The target was a helix-turn-helix transcriptional regulator from Bradyrhizobium, or possibly one domain of it. The binding site spanned a helical face, the neighbouring strands and the C-terminal tail.

Target sequence: MPPPPYMVNGSQIRAARAWLKLSREDLSRDSHVAVRTITTIESGQSVSPRTLADLERALRARGIDFIFENGQPTGIRGPAE

The binder was a 125-residue nanobody, numbered here sequentially along the chain, with no antibody numbering scheme applied.

Starting design: QVQLVETGGGLVQTGGSLRLSCKASGRTSRIATTGWFRQAPGKERDFVAKIIDVLGLTTYADSVKGRFTISRDNASNMVYLLMNNLKPEDTAVYYCAASEFARFDKVDPSVYTYWGQGTQVTVSS

Predicted structure:
């Protein structure tokens, strides 16, 4: 049985958005997640796993790598340009 | 390829101040984290401070908190280490290091890909 996928966290999403120079409105458009919901996760509050997956998918499409160690979110790497 | 060059080292009296500079050149858009490390004779390379560029998030070793400040000038690709209230135990070769990863948790030297050649800081009694 494969292990469950690791979930991104708000710190990773905020860092990824900053790296890509995206507003929350830009990310909302790409991910189809409401701006208020993006604000919620970036402040450290919980949202559904589906919402996190939508945000992750949109950010990965822009070249973000999400880094996990022992199942814990520990960082990101973005595109170098 | 990223090149890092440290400047600003020297001899200073106990209680004094120095500002170290790290100039990055080459493919600097690959840099996500810049850090300072130091190595005294016969000791391992120790973490001093780091900054995650995109967040401006700083982390300090306990031994330097309140005395050292790391900062970054995005326009010039310069990272600075302002060292106040220097003590003889701060004597070391100081190294600038850079990573392509924005890591929130790790201060270990192995995470850093690029290294400068170091600048000597000597704090006299």
């Amino acid at each position: 049985m494969p292990p469950p996928p690791y979930m991104v966290n708000g710190s990773q999403i905020r860092a990824a958005r900053a790296w890509l120079k995206l507003s929350r409105e830009d990310l909302s458009r790409d991910s189809h997640v409401a701006v208020r919901t993006i604000t919620t996760i970036e402040s450290g509050q919980s949202v559904s796993p589906r919402t996190l997956a939508d945000l992750e998918r949109a950010l990965r499409a822009r070249g973000i790598d999400f880094i996990f160690e022992n199942g814990q979110p520990t960082g990101i790497r973005g595109p170098a340009e | 390829q990223v090149q890092l060059v440290e400047t600003g080292g020297g001899l200073v009296q106990t209680g004094g101040s120095l500002r170290l500079s790290c100039k990055a050149s080459g493919r600097t858009s690959r840099i996500a984290t810049t850090g300072w490390f130091r190595q005294a004779p016969g000791k391992e390379r120790d973490f001093v401070a780091k900054i995650i560029d995109v967040l401006g998030l700083t982390t300090y070793a306990d031994s330097v908190k309140g005395r050292f400040t790391i900062s970054r000038d995005n326009a010039s690709n310069m990272v600075y280490l302002l060292m106040n209230n220097l003590k003889p135990e701060d004597t070391a070769v100081y190294y600038c290091a850079a990573s392509e990863f924005a890591r929130f948790d790790k201060v270990d030297p192995s995470v850093y890909t690029y290294w400068g050649q170091g600048t000597q800081v000597t704090v006299s009694s």

All structures and binding effects described here were predicted by computation, and none is an experimental finding. Each variant was built on the working design, meaning the best one so far, and compared with it. Mutations always refer to the nanobody.

The first variant was Ser29Trp + Arg30Tyr + Arg103His + Asp105Pro. In CDR1, Ser29 had hydrogen-bonded to the backbone of target Ala80, which Arg30 grazed. In CDR3, Arg103 had rested on target Ile67 and formed a salt bridge with Glu69, while Asp105 lay against Thr74, close to the like charge of Glu69. Binding-wise, the variant was predicted to be impaired. It had no reliable pose, so no one mutation could be blamed.

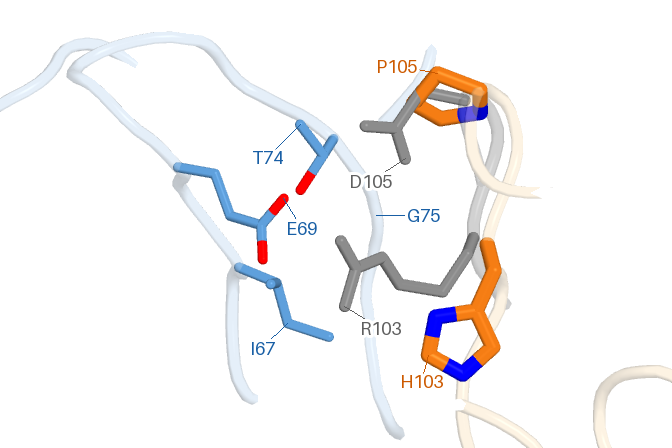
Arg103His and Asp105Pro overlaid on the starting pose near target Ile67, Glu69 and Thr74, with old side chains gray, new ones orange and target residues blue. Only one of the repeated predictions is pictured each time, with dashes for its possible hydrogen bonds; the discussion ignores those that don't recur across predictions.

Ser29Gly + Phe101Trp + Ala102Gly + Arg103Gln revisited Ser29 and Arg103. It also replaced Phe101, which had sat against target Ile67 and Arg77, and Ala102, which shared a backbone hydrogen bond with target Ile76. In the model, this appeared to leave the nanobody worse at binding. Its placement was uncertain. Glycine may have loosened the loops, but that effect was not isolated.

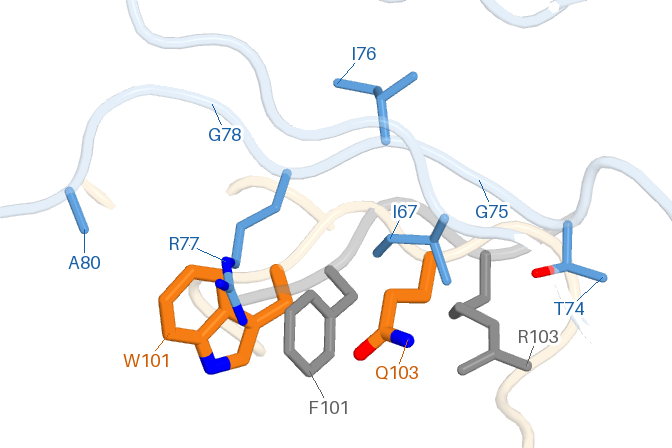
Arg103Gln and Phe101Trp near target Ile67, Ile76 and Arg77.

Asp53Lys reversed the charge of a CDR2 residue that had no steady contact with the target. After this mutation, the nanobody was predicted to bind tighter, and the variant became the working design. Lys53 made no lasting contact either, so any benefit was presumably indirect, perhaps through loop shape or overall charge.

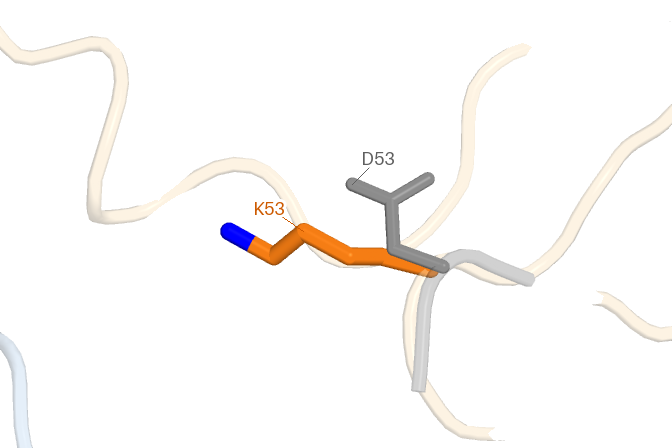
Asp53Lys, with no target residue close enough to draw.

Next came Ser29His + Ala32Val + Arg103Ala + Asp105Gln. In the working design, Ser29 only brushed target Ala80 and Glu81, Ala32 leaned on Trp19, Arg103 paired with Glu69, and Asp105 lay on Thr74. Predicted binding was severely impaired, and no dependable pose emerged. Alanine at 103 offered neither charge nor much surface, which may have contributed.

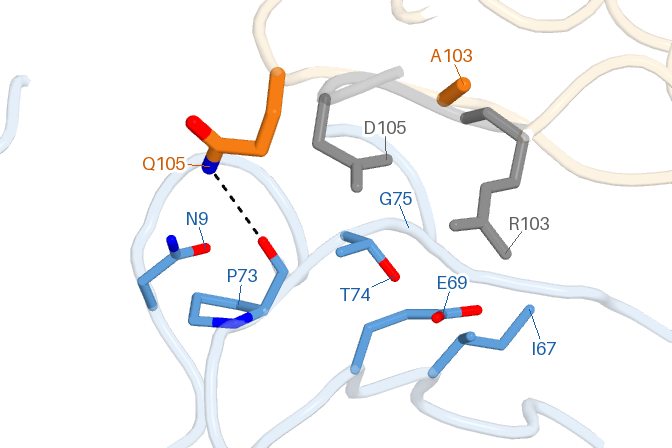
Arg103Ala and Asp105Gln near target Ile67, Glu69 and Thr74.

Ala102Trp put the largest side chain on a residue whose contact had been its backbone hydrogen bond to target Ile76. In the model, it left the nanobody much worse at binding. The complex could not be placed with confidence, so there were no contacts to explain why tryptophan fared poorly in this version of the loop.

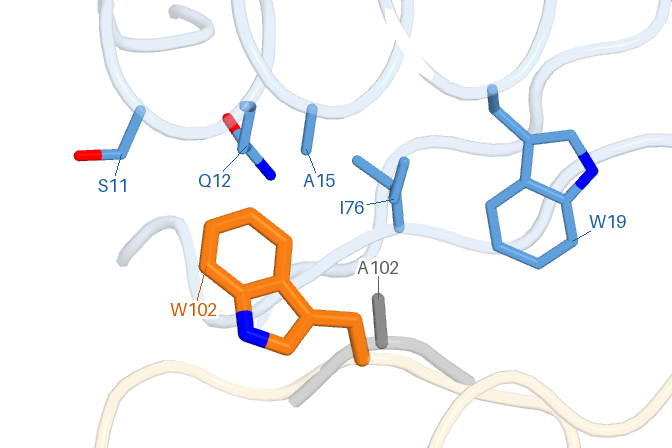
Ala102Trp near target Ala15, Trp19 and Ile76.

Arg30Leu + Phe101Gln + Phe104Tyr + Asp105Pro changed Arg30 beside target Ala80, Asp105 on Thr74, and both CDR3 phenylalanines. Phe101 had covered target Ile67 and Arg77. Phe104 had nestled among Ser11, Gln12, Ala15 and Gly75, with a backbone hydrogen bond to Thr74. After these mutations, the nanobody was expected to bind far more loosely. The pose was unresolved, and disturbing both rings at once was one plausible cause.

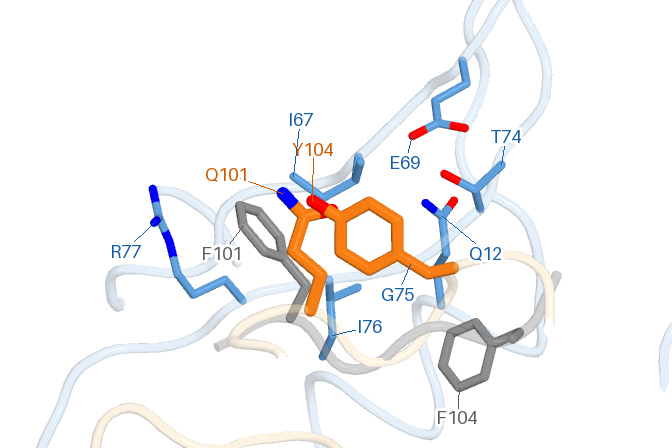
Phe104Tyr and Phe101Gln overlaid on the earlier pose near target Gln12, Ile67 and Arg77.

Leu55Pro replaced a CDR2 leucine that had lain along target Arg14, Ala15 and Ala18. Binding-wise, the variant was predicted to be strongly impaired, with no trustworthy pose. Proline has less reach than leucine and restricts the backbone, so it may have both withdrawn the helix contact and distorted CDR2.

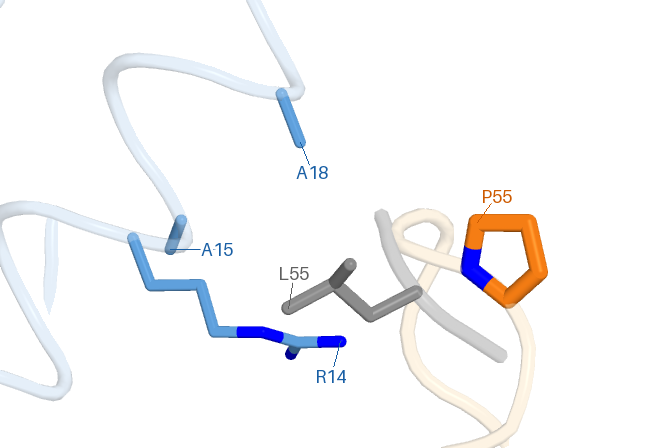
Leu55Pro beside target Arg14, Ala15 and Ala18.

In Ala32Tyr + Val54Tyr + Phe104Leu + Asp105Ile, Ala32 had touched target Trp19 and Val54 had touched Ala15, Ala18 and Trp19. Phe104 had sat between helix and strand, with Asp105 alongside on Thr74. The model made this variant a much worse binder and gave it no settled position. Crowding by the tyrosines or loss of the Phe104 ring could have been responsible.

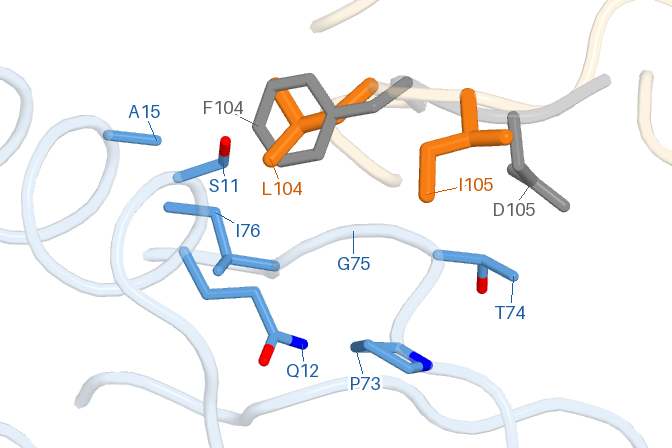
Phe104Leu and Asp105Ile near target Gln12, Ala15 and Thr74.

Val54Ala + Phe101Tyr + Asp105Thr + Val111Leu altered Val54 on the target helix, Phe101 on Ile67 and Arg77, Asp105 on Thr74, and Val111, which had no steady target contact. Afterwards, the nanobody was predicted to bind more loosely. Ala54 kept target Ala18 and Trp19 but lost Ala15, Thr105 lost Thr74, and Leu111 remained out of contact. Tyr101 preserved the ring's packing and added a hydrogen bond to Arg77. The packing lost elsewhere may have outweighed that bond.

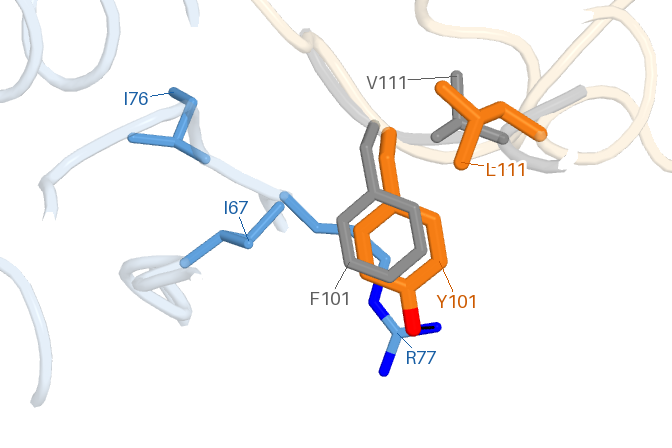
Phe101Tyr and Val111Leu, with target Ile67, Ile76 and Arg77.

Leu55Phe + Ala102Ser + Arg103Lys + Phe104Glu changed the leucine on the target helix, the alanine bonded to Ile76, the arginine paired with Glu69, and the phenylalanine beside Ala15 and Gly75. Computed binding was badly impaired, and the pose was uncertain. A carboxylate in the phenylalanine's snug spot was a reasonable suspect, though it was not tested alone.

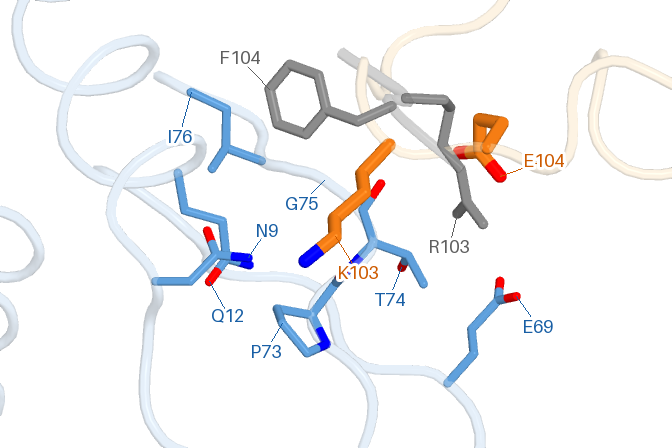
Phe104Glu and Arg103Lys overlaid on the earlier pose near target Gln12, Glu69 and Thr74.

Lys106Arg exchanged one positive residue for another at a CDR3 salt bridge to target Glu69. In the model, it left the nanobody about as good at binding as before, and it was not kept. Arg106 maintained the bridge, as its charge would suggest, while the one between nanobody Glu100 and target Arg77 disappeared.

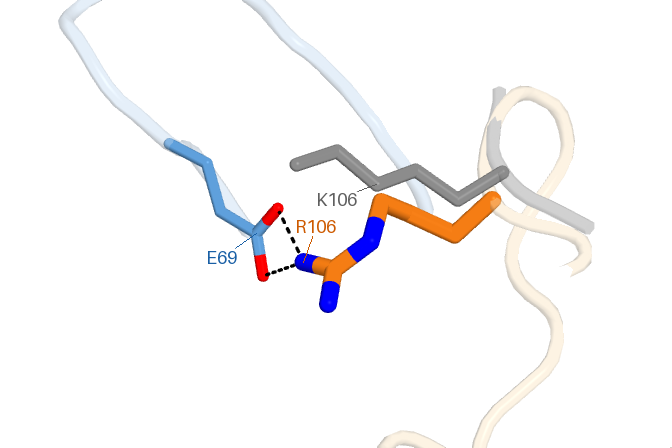
Lys106Arg beside target Glu69.

Arg30Lys + Val54Leu + Arg103Pro + Phe104Tyr involved the residues touching, respectively, target Ala80, the helix around Trp19, Glu69, and the helix-strand junction. After these mutations, the nanobody was expected to bind far more loosely. No convincing pose was found. Proline at 103 might have bent the backbone between the hydrogen bonds to target Ile76 and Thr74, though the other changes could also have mattered.

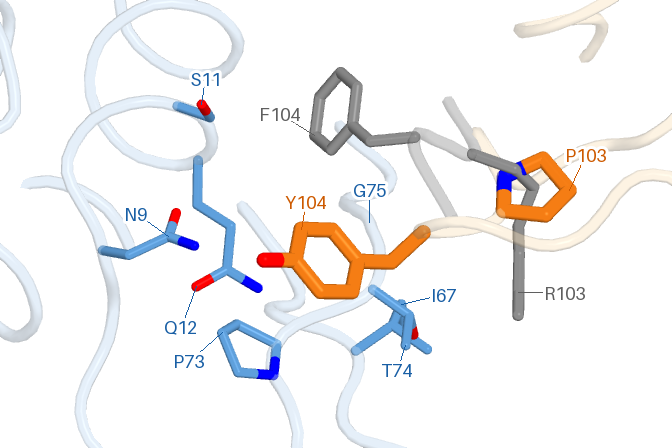
Phe104Tyr and Arg103Pro overlaid on the earlier pose near target Gln12, Ile67 and Thr74.

Ala102Trp + Arg103Tyr + Lys106Arg + Val107Asn lay entirely in CDR3. Ala102 had bonded to the backbone of target Ile76, Arg103 and Lys106 had both paired with Glu69, and Val107 had made no steady contact. Binding-wise, the variant was predicted to be greatly improved, and it became the working design.

Trp102 kept the backbone bond and packed against target Ala15, Trp19 and Ile76. Tyr103 gave up the salt bridge and lay on Ile67 and Thr74. Arg106 both rested on Glu69 and paired with it, while Asn107 stayed off the target. Nanobody Leu55 lost its contact with Arg14, and Asp105 its contact with Thr74. The added aromatic packing probably helped, but Ala102Trp alone had been predicted to hurt badly and Lys106Arg alone to change little. The gain belonged to the combination, in which neighbouring changes may have let the tryptophan fit.

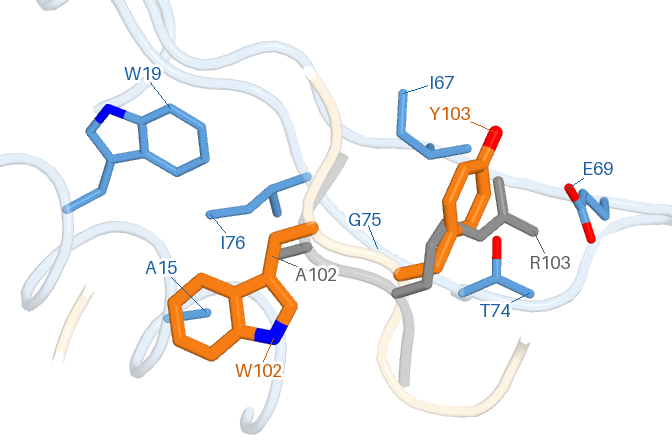
Ala102Trp and Arg103Tyr among target Ala15, Trp19, Ile67, Thr74 and Ile76.

Arg30Met removed the charge from a CDR1 residue that only skimmed target Ala80. In the model, it left the nanobody much worse at binding. Met30 skimmed Ala80 just as the arginine had, so the contacts did not account for the loss.

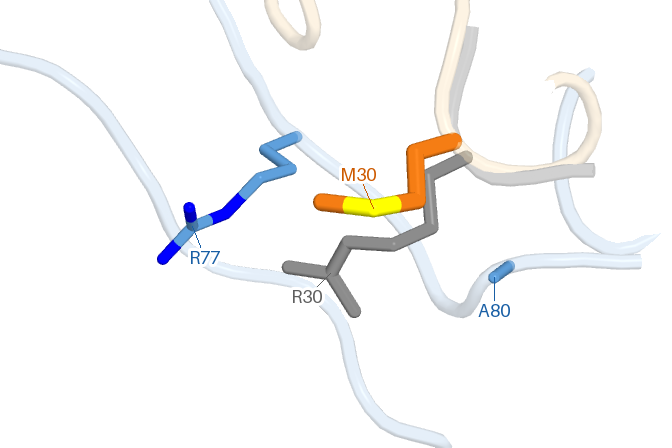
Arg30Met near target Arg77 and Ala80.

Phe101Glu placed an acid where the ring had lain on target Ile67 and Arg77. After this mutation, the nanobody was predicted to bind far more loosely. Yet Glu101 still touched both residues and gained a salt bridge with Arg77, and nanobody Arg30 settled onto Ala80. The ion pair apparently could not make up for losing a broad nonpolar surface over Ile67.

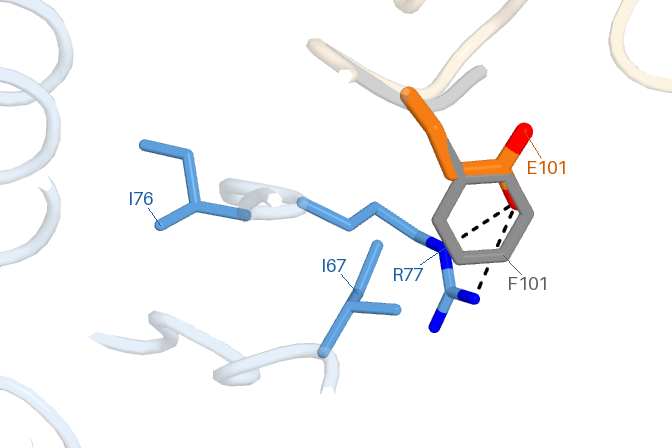
Phe101Glu beside target Ile67, Ile76 and Arg77.

Phe104Asn replaced the ring lodged among target Ser11, Gln12, Ala15, Thr74 and Gly75, on the residue that also bonded to the Thr74 backbone. Predicted binding was heavily impaired, and the model lost any clear pose. A small polar amide probably could not fill that space, which fitted the poor showing of the earlier variants that changed Phe104.

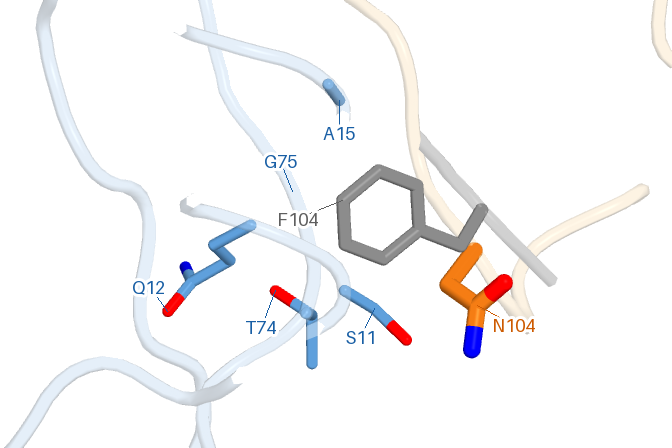
Phe104Asn among target Ser11, Gln12, Ala15, Thr74 and Gly75.

Ile52Val trimmed a carbon from a CDR2 residue with no steady target contact. In the model, it appeared to make the nanobody better at binding, and it was carried into the working design. Val52 did not engage the target either, so the contacts offered no explanation.

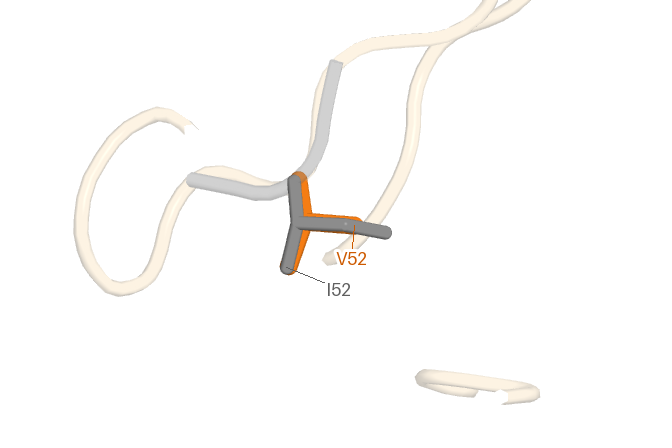
Ile52Val, with no target residue near enough to show.

In Ser29Gly + Leu55Met + Glu100Asp + Arg106Tyr, Ser29 had lightly touched target Ala80 and Glu81, and Leu55 had rested on Ala18. Glu100 and Arg106 had formed salt bridges with target Arg77 and Glu69, respectively. After these mutations, the nanobody was expected to bind far more loosely. Gly29 gained a backbone hydrogen bond to Glu81 and Met55 stayed on Ala18, but the shorter Asp100 only grazed Trp19 and Arg77, and Tyr106 made no steady contact. Losing both salt bridges was the likeliest cause.

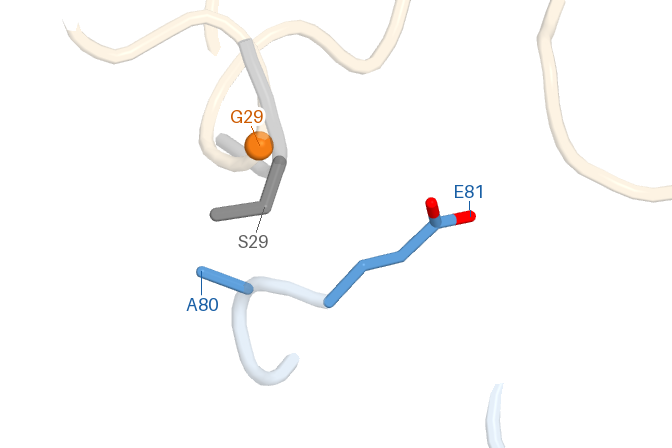
Ser29Gly beside target Ala80 and Glu81.

The best design overall therefore carried Ile52Val + Asp53Lys + Ala102Trp + Arg103Tyr + Lys106Arg + Val107Asn. It was predicted to bind far better than the starting nanobody, with a confidently modelled interface.

Final design: QVQLVETGGGLVQTGGSLRLSCKASGRTSRIATTGWFRQAPGKERDFVAKIVKVLGLTTYADSVKGRFTISRDNASNMVYLLMNNLKPEDTAVYYCAASEFWYFDRNDPSVYTYWGQGTQVTVSS

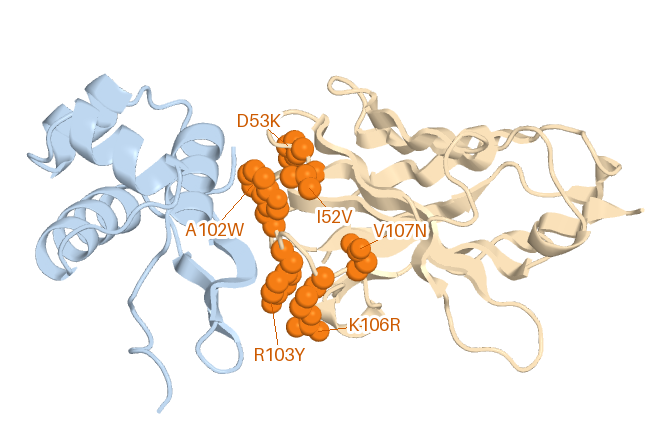
The whole final complex, with the target pale blue, the nanobody pale orange and side chains that differ from the start as orange spheres.

For this target, the predictions favored an aromatic run in CDR3, held to the strand by backbone hydrogen bonds to target Thr74 and Ile76. Nanobody Phe101 covered target Ile67 and Arg77, and Phe104 filled the space by Ser11, Gln12, Ala15 and Gly75. Trp102 reached target Ala15, Trp19 and Ile76, but was favored only in the company of Tyr103, Arg106 and Asn107. On either side, the preferred design had a glutamate at 100 for target Arg77 and a positive side chain at 106 for target Glu69. Nonpolar Ala32, Val54 and Leu55 covered the helix around target Ala18 and Trp19.

The predictions argued against acidic or small polar replacements for the phenylalanines, proline at 55, and giving up both flanking salt bridges. They also favored Val52, Lys53 and Arg30 for reasons the contacts did not reveal, even though Arg30 ended up near the like charge of target Arg77.